User: The target is Universal stress protein A-like protein from Scleractinia.

Target sequence: MTAEANKCAARKVLIAVDGSEHGDRAFDWYMKNIHAAGDSVIVLHAFEIPPLPYSSGPFVFAYYEEWSQMVNDLREKAKEMMLGYEERCRQKNLHYEMILIAGKPAGNVICSEANKQKVDLIVTGCRGLSTARRTILGSVSDYIVHHSSSPICVVPPPLKKNMINEKHVDT

Starting minibinder: NPPMNLLVRLPLPGNDRDSEELKFREDIKLPGLPAEQLLFAIDFNRRENPDADVRFALDDGELVSADEARRRVRQ

Here is the predicted structure of the unmutated complex.
């Protein structure tokens, strides 16, 4: 049996992006540090939309029209952002799929999709901590860490460090 | 009669067999809608995507056409 000895193991990696620098950083870090030839890449974006208005009374259609415009605007921006990631995937000659899901919290979508697709790794960014918010990971990455059955790589923001000390750590 | 979840699936972009430029899936999930809002959302998504084969699922059911989804809501 020689077929198994000659195959490169194909990994399936889900990269969660959000249109922010955090998603860009996660994608770039995966490409620079983890990517292996033959990886199958899923680029996933999930975002919430406003709920349909509570409707009682004669103005319900006006509320629905306003809701519709907001949802279409959000979808258009999301699609434009995802097309940008797809172009980057094509330029790097990746095996990829783009998945856009509106209307559910991103952490839930990421975990559900990772399980459905049987991914080997989830890559996501995090927003970091703020003094006013004592959150270690941010709500999305915190959800994923607690609910995922797949390994997770969380890419943090760059360190805040003195401008001077980059070079003295080399010996 | 009770509120239902709606999934709207927009078709993957691109052509067919010769050249595949984009590989895209878009889902819209609208949880907990009463029947009037379900019918509105189905009709709205069909109207806004007249050239696409938009599909719908209720409560994680099978993907069906707009007409079939509307029938199931009215049951």

Reply: All structures and effects on binding here are computational predictions, not measurements.

User: How should the binder variant Arg25Glu/Phe44Val rank against the starting design?

Reply: Far below it in predicted binding. The binder's Arg25, on its second strand, forms a salt bridge with target Glu113, while its Phe44, on the first helix, rests against target Ser68. Glutamate could turn that attraction into repulsion, and valine has less reach than phenylalanine. The variant has no reliable pose, and either mutation could be responsible. The starting design remains the template for the next trial.

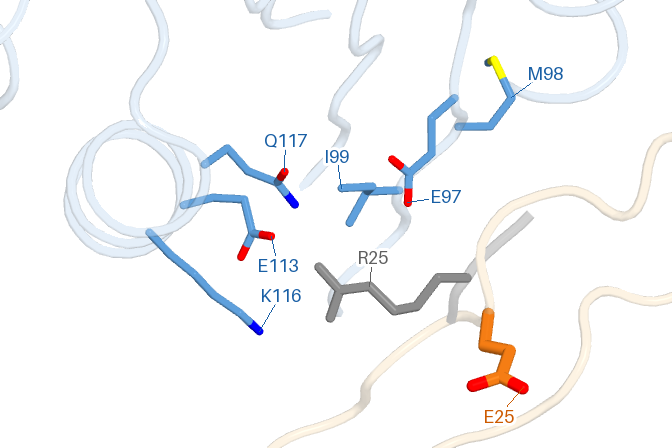
Arg25Glu laid onto the earlier pose near target Glu97, Ile99 and Glu113, with the old side chain gray, the new one orange and target residues blue. Here and below, any dashes link polar atoms that lie close in one sampled model; the text goes by what most predictions agree on, which may be fewer bonds.

User: In which direction does Glu26Tyr/Asp27Trp shift affinity?

Reply: Sharply downward, by prediction. In the binder's second strand, Glu26 makes a salt bridge with target Arg75. Its neighbor Asp27 lies against target Ile101 and shares backbone hydrogen bonds with target Leu100 and Ala102. Two bulky aromatics remove the charge pair and may crowd the paired strands, though the new binding mode is uncertain.

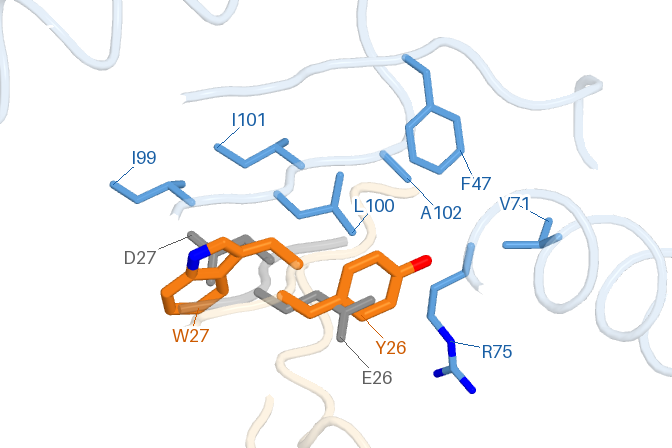
Glu26Tyr/Asp27Trp with target Arg75, Leu100, Ile101 and Ala102.

User: Is Leu10His expected to increase affinity?

Reply: No, a large decrease is expected. Leu10, on the binder's first strand, only grazes target Arg75, so its contacts do not explain why the variant cannot be placed reliably. Perhaps a nonpolar side chain here supports the binder's own fold.

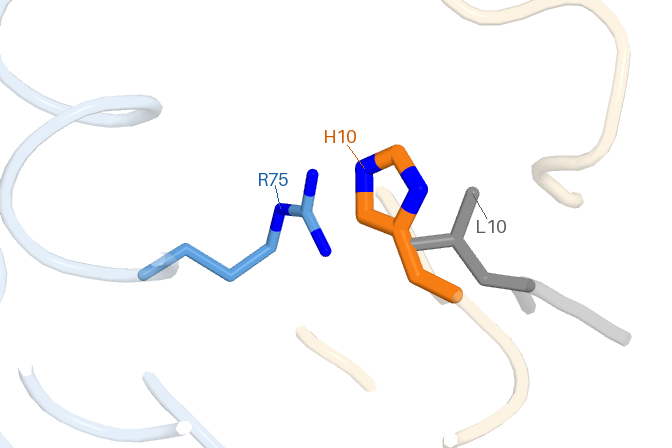
Leu10His beside target Arg75.

User: Would Arg25Pro be a stronger or a weaker candidate?

Reply: Much weaker, the prediction suggests, with no dependable pose. The backbone of binder Arg25 hydrogen bonds to target Met98 and Leu100, joining strand to strand. Proline lacks an amide hydrogen and restricts the backbone, so it probably disrupts this pairing as well as giving up the salt bridge.

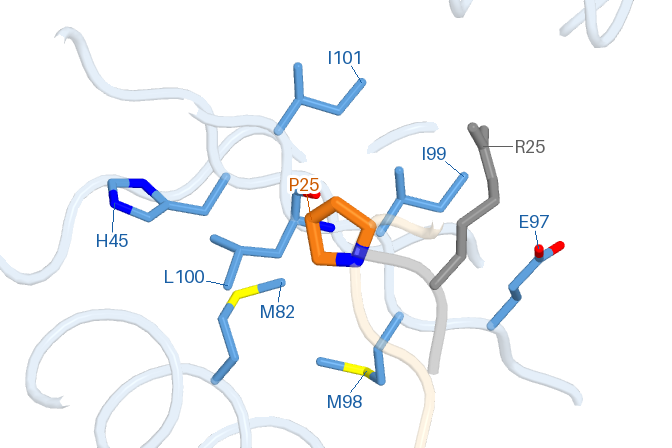
Arg25Pro laid onto the earlier pose beside target Met98, Ile99 and Leu100.

User: After Asp27Ser/Asn49Tyr, does binding go down?

Reply: Yes, predicted binding falls steeply, and the placement becomes uncertain. Serine at binder position 27 could still make the strand's backbone bonds but offers less side chain to target Ile101. Binder Asn49 sits in a loop just brushing target Arg75, where tyrosine might be too bulky. The two effects cannot be separated.

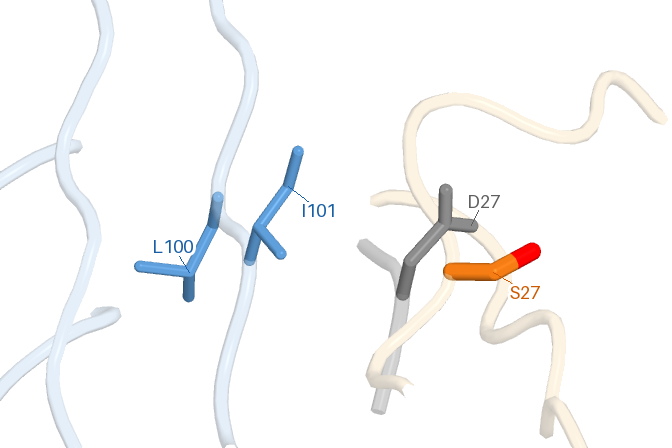
Asp27Ser superimposed on the earlier pose, with target Leu100 and Ile101.

User: Where does Asn15Leu stand relative to the template?

Reply: Far ahead in predicted binding. Asn15, in a binder loop, has no consistent contact with the target. Leucine settles against Leu83, Glu86, Glu87 and Arg90 on a target helix, and its backbone hydrogen bonds to that Glu86. Charged side chains have nonpolar stems, which together with target Leu83 plausibly make a good seat for leucine.

The pose also shifts. Binder Lys23, Glu36 and Phe40 gain contacts with target Tyr96, Val60 and Phe61, respectively, while binder Leu22 leaves target Leu83 and Glu86. The Asn15Leu variant becomes the template.

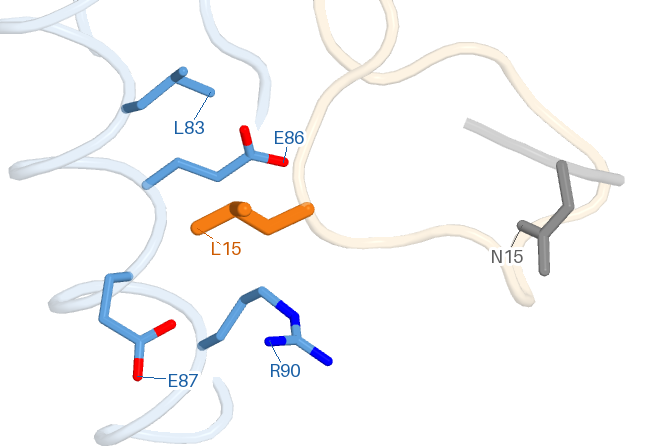
Asn15Leu with target Leu83, Glu86, Glu87 and Arg90, the old binder laid onto the new pose.

User: How should Asp27Ala/Pro34Leu rank against this template?

Reply: Far below it in computed binding, without a trustworthy pose. Binder Asp27 lies near the like charge of target Glu113, so removing the acid might look helpful, but alanine also offers less surface to target Ile101. Binder Pro34 hardly reaches target Tyr54, and replacing it may loosen its loop. Either could contribute.

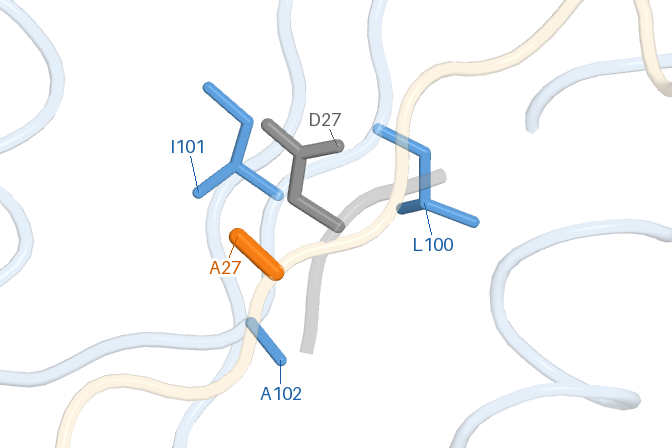
Asp27Ala with target Leu100, Ile101 and Ala102.

User: Which way does Asp27Val alone move affinity?

Reply: Downward, with a large predicted drop. Valine keeps the backbone bonds to target Leu100 and Ala102, still touches target Ile101, and removes the like-charge pairing. Elsewhere, binder Glu36 loses its contact with target Val60. These small changes do not explain so large a loss, but this single mutation shows that aspartate is preferred here even over a residue well suited to strands.

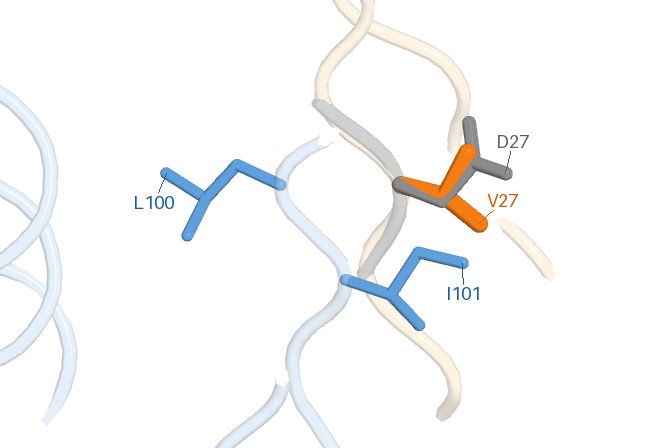
Asp27Val beside target Leu100 and Ile101.

User: Should Leu30Lys be expected to raise affinity?

Reply: No, it is expected to lower it greatly. Leu30, on the binder's second strand, leans on target Trp67. Lysine would bring a charge to that aromatic surface, and the cost of shedding its water may be why no clear binding mode emerges.

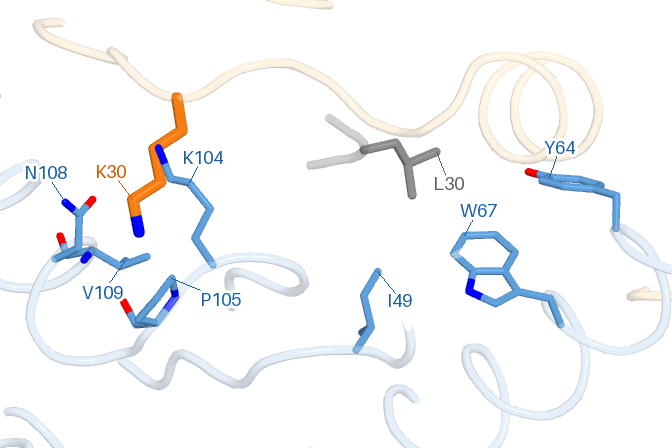
Leu30Lys laid onto the earlier pose near target Ile49, Trp67 and Lys104.

User: Does Ile28Arg/Gln37Met make a stronger or a weaker candidate?

Reply: A far weaker one, as modelled. Ile28 on the binder's strand touches target Arg75, so arginine there could set two positive charges together. Gln37 on the binder's helix meets target Leu52 and Val60, which seem reasonable neighbors for methionine. Repulsion is a plausible cause, but the pose is unresolved and neither mutation is tested alone.

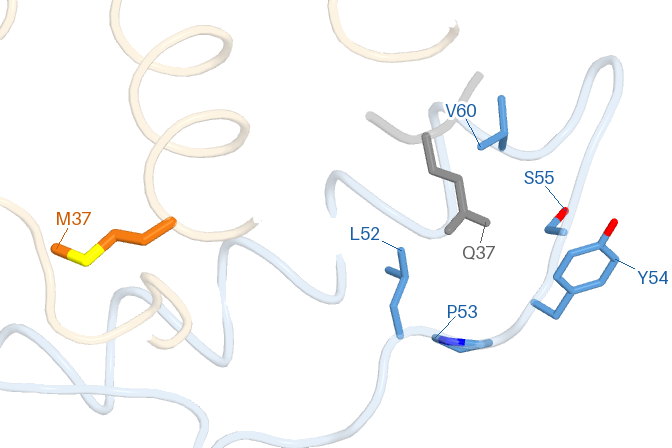
Gln37Met overlaid on the earlier pose, with target Leu52, Pro53 and Val60.

User: Does binding drop with Arg9Met/Leu15Met?

Reply: Yes, a severe drop is predicted, with no settled pose. Replacing Arg9 on the binder's first strand removes a positive charge near target Lys116, which on charge alone should help. At binder position 15, flexible methionine may fit around target Leu83 less well than branched leucine, though the loss could also come from position 9.

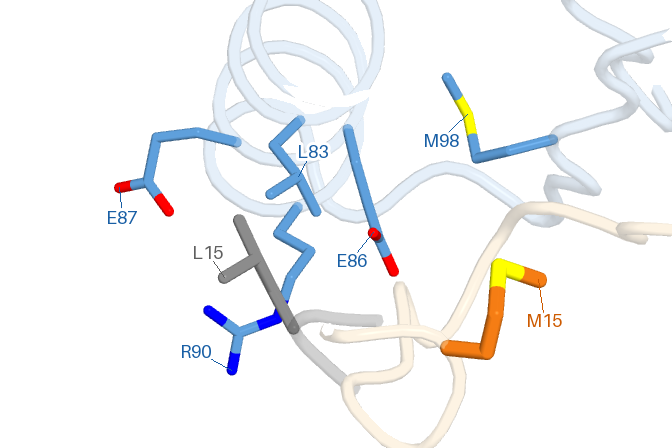
Leu15Met laid onto the earlier pose among target Leu83, Glu86, Glu87 and Arg90.

User: Where does Phe40Ile/Phe44Lys stand against the template?

Reply: Far behind in predicted binding. From the binder's helix, Phe40 contacts target Phe61 and Tyr64, and Phe44 contacts target Tyr64 and Ser68. Removing both rings and adding a charge probably spoils the match to this aromatic patch, although the variant's own contacts cannot be read reliably.

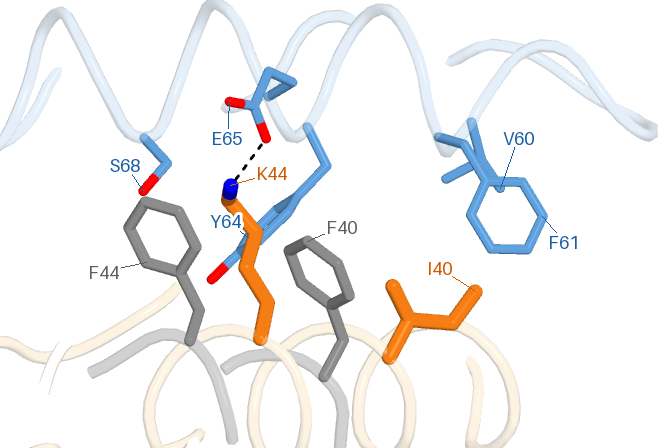
Phe40Ile/Phe44Lys with target Phe61, Tyr64 and Ser68.

User: How does Leu30Gln rank?

Reply: Far below the template in modelled binding, and its placement is doubtful. Glutamine is uncharged, yet like lysine it is a poor substitute for the binder leucine facing target Trp67. Together, the two trials suggest that this position needs a nonpolar side chain.

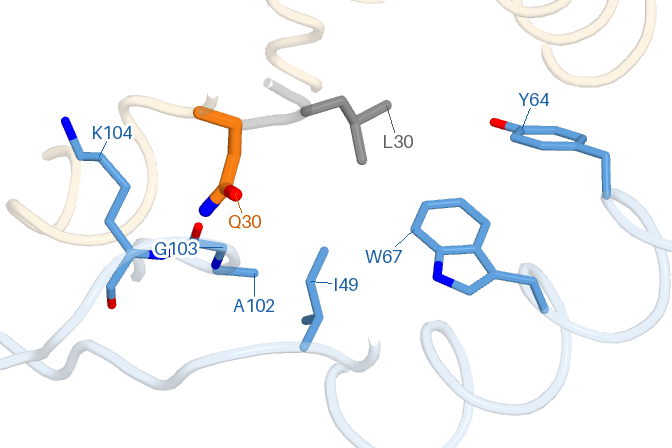
Leu30Gln superimposed on the earlier pose near target Ile49, Tyr64 and Trp67.

User: Predict the direction in which Leu10Ile/Asn45Phe shifts affinity.

Reply: Upward; affinity is predicted to rise. Asn45 on the binder's helix only skims target Tyr64, whereas phenylalanine reaches target Trp67, Val71 and Arg75. An indole, a valine and an arginine stem all make good partners for its ring. Binder position 10 stays nonpolar and in marginal contact with target Arg75. The contacts point to Phe45, but no trial isolates it.

Elsewhere, binder Ile28 moves from target Arg75 to Ala102, binder Leu30 moves from target Trp67 to Ile49, and binder Gln37 hydrogen bonds to the backbone of target Pro53. Both mutations join Asn15Leu in the template.

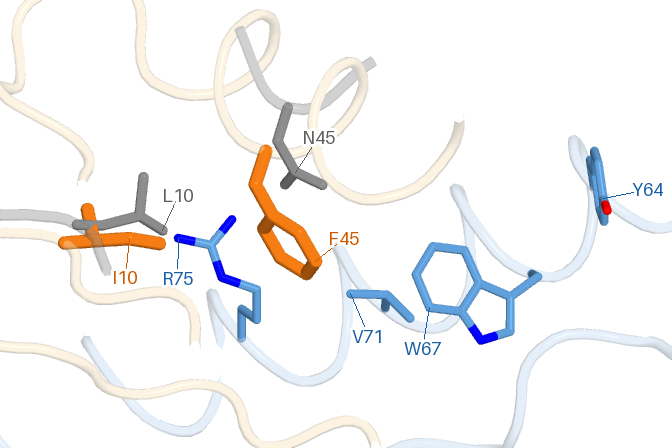
Leu10Ile/Asn45Phe with target Tyr64, Trp67, Val71 and Arg75.

User: Is Asp27Tyr/Ile28Asp expected to improve on that template's affinity?

Reply: No, a large decrease is expected. Binder Tyr27 preserves the strand pairing, and binder Asp28 trades contact with target Ala102 for a salt bridge to target Arg75. Meanwhile, binder Leu15 loses its hydrogen bond to target Glu86 and its contacts with target Glu87 and Arg90. The new salt bridge apparently cannot offset replacing Asp27, loosening that loop, or both.

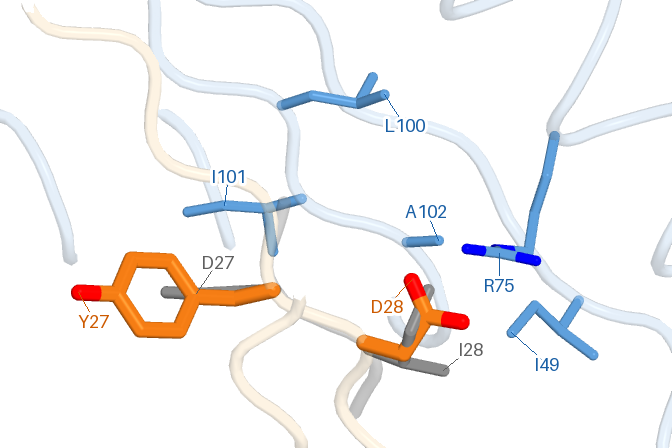
Asp27Tyr/Ile28Asp with target Arg75, Ile101 and Ala102.

User: Would Phe44Met/Glu48Gln be stronger or weaker?

Reply: Neither; predicted binding is about equivalent. On the binder's helix, Met44 keeps the contacts with target Trp67 and Ser68 but not Val71, and Gln48 touches target Asn72 where glutamate makes a hydrogen bond. Target Trp67 loses binder Phe45 and regains binder Leu30. Methionine seems large and nonpolar enough to stand in for the ring. The template is unchanged.

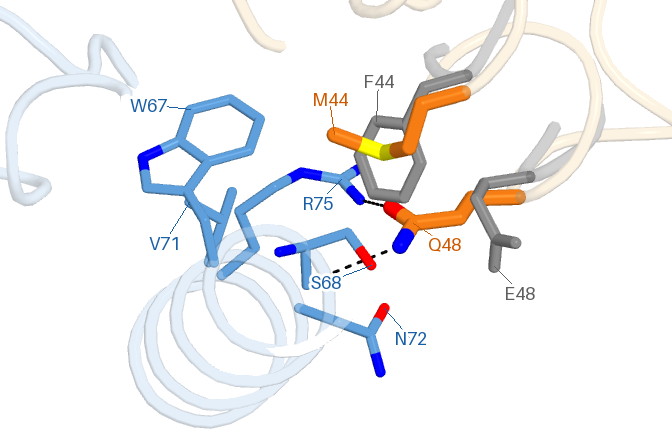
Phe44Met/Glu48Gln with target Trp67, Ser68, Val71 and Asn72.

User: After Lys23Leu/Arg25Ile, does binding go down?

Reply: No, it is predicted to stay about level. In the binder's loop, Leu23 retains the contact with target Tyr96 and the backbone bond to target Met98. Binder Ile25 gives up salt bridges to target Glu97 and Glu113 and contact with target Ile99, yet keeps the strand's backbone bonds. This suggests that the backbone matters more here than the positive charge, consistent with the proline result. Neither mutation is carried forward.

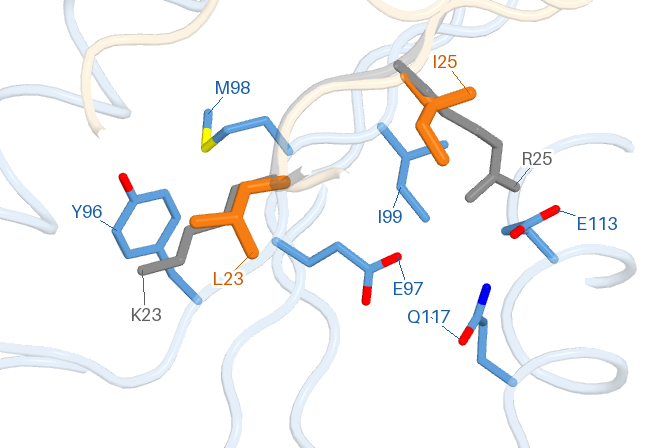
Lys23Leu/Arg25Ile with target Tyr96, Glu97, Met98 and Glu113.

User: Where does Leu12Ser/Lys23Arg stand relative to the template?

Reply: Roughly level in computed binding, so the template stays. Serine at binder loop position 12 loses leucine's contact with target Lys79, while binder Arg23 meets target Tyr96 and Met98 just as lysine does. Binder Phe24 gains contact with target Leu100, and binder Arg25 loses its bridge to target Glu97. These changes appear either minor or mutually offsetting.

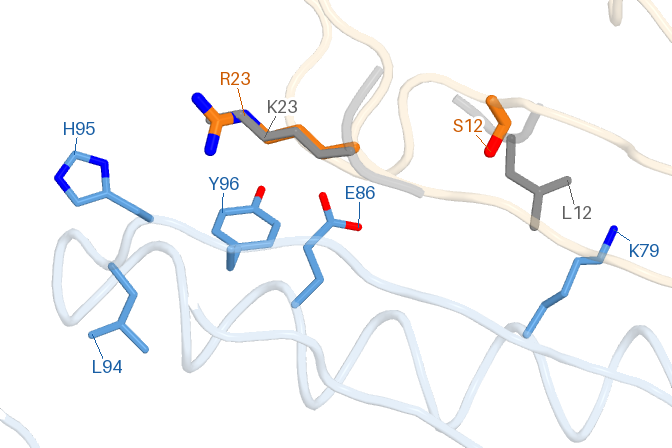
Leu12Ser/Lys23Arg with target Lys79 and Tyr96.

User: Which design is best overall?

Reply: The one carrying Leu10Ile/Asn15Leu/Asn45Phe, which has a confidently modelled interface and is predicted to bind far better than the start.

Final sequence: NPPMNLLVRIPLPGLDRDSEELKFREDIKLPGLPAEQLLFAIDFFRRENPDADVRFALDDGELVSADEARRRVRQ

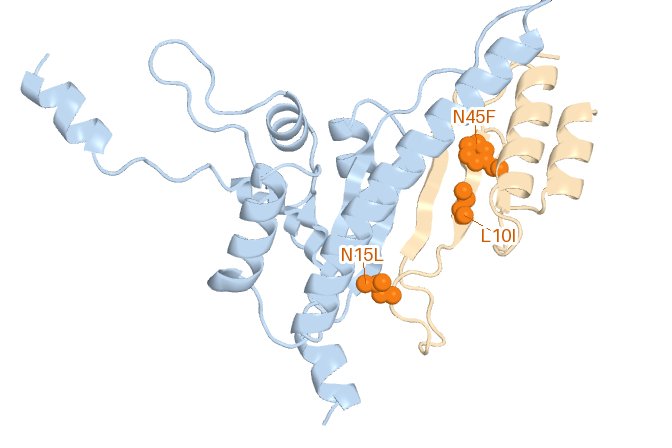
The final complex, with the target pale blue, the binder pale orange and the side chains that differ from the start as orange spheres.

User: What does this target want from a binder?

Reply: The predictions favor a binder strand that pairs with target Met98, Leu100 and Ala102 through the backbone of binder positions 23, 25, 27 and 29. Along it, the best design sets Phe24 against target Met82, Leu83 and Met98, and Glu26 against target Arg75. Aspartate is favored at binder position 27: every variant replacing it fares far worse, for reasons the contacts leave unclear.

They also favor nonpolar anchors on either side of that pairing. One is binder Leu15, on the target helix from Leu83 to Arg90. The other combines binder Leu30, near target Ile49, with large hydrophobic side chains at binder positions 40, 44 and 45, covering target Leu52, Tyr64, Trp67 and Val71. Binder position 10 appears to want leucine or isoleucine, while paired mutations suggest latitude at 12, 23 and 48, and room for isoleucine at 25 or methionine at 44.

In the binder, the predictions argue against proline at 25, histidine at 10, and polar or charged residues at 30. Less certainly, since the evidence comes from pairs, they disfavor an acid at 25, a charge at 28, and stripping the rings from 40 and 44 together.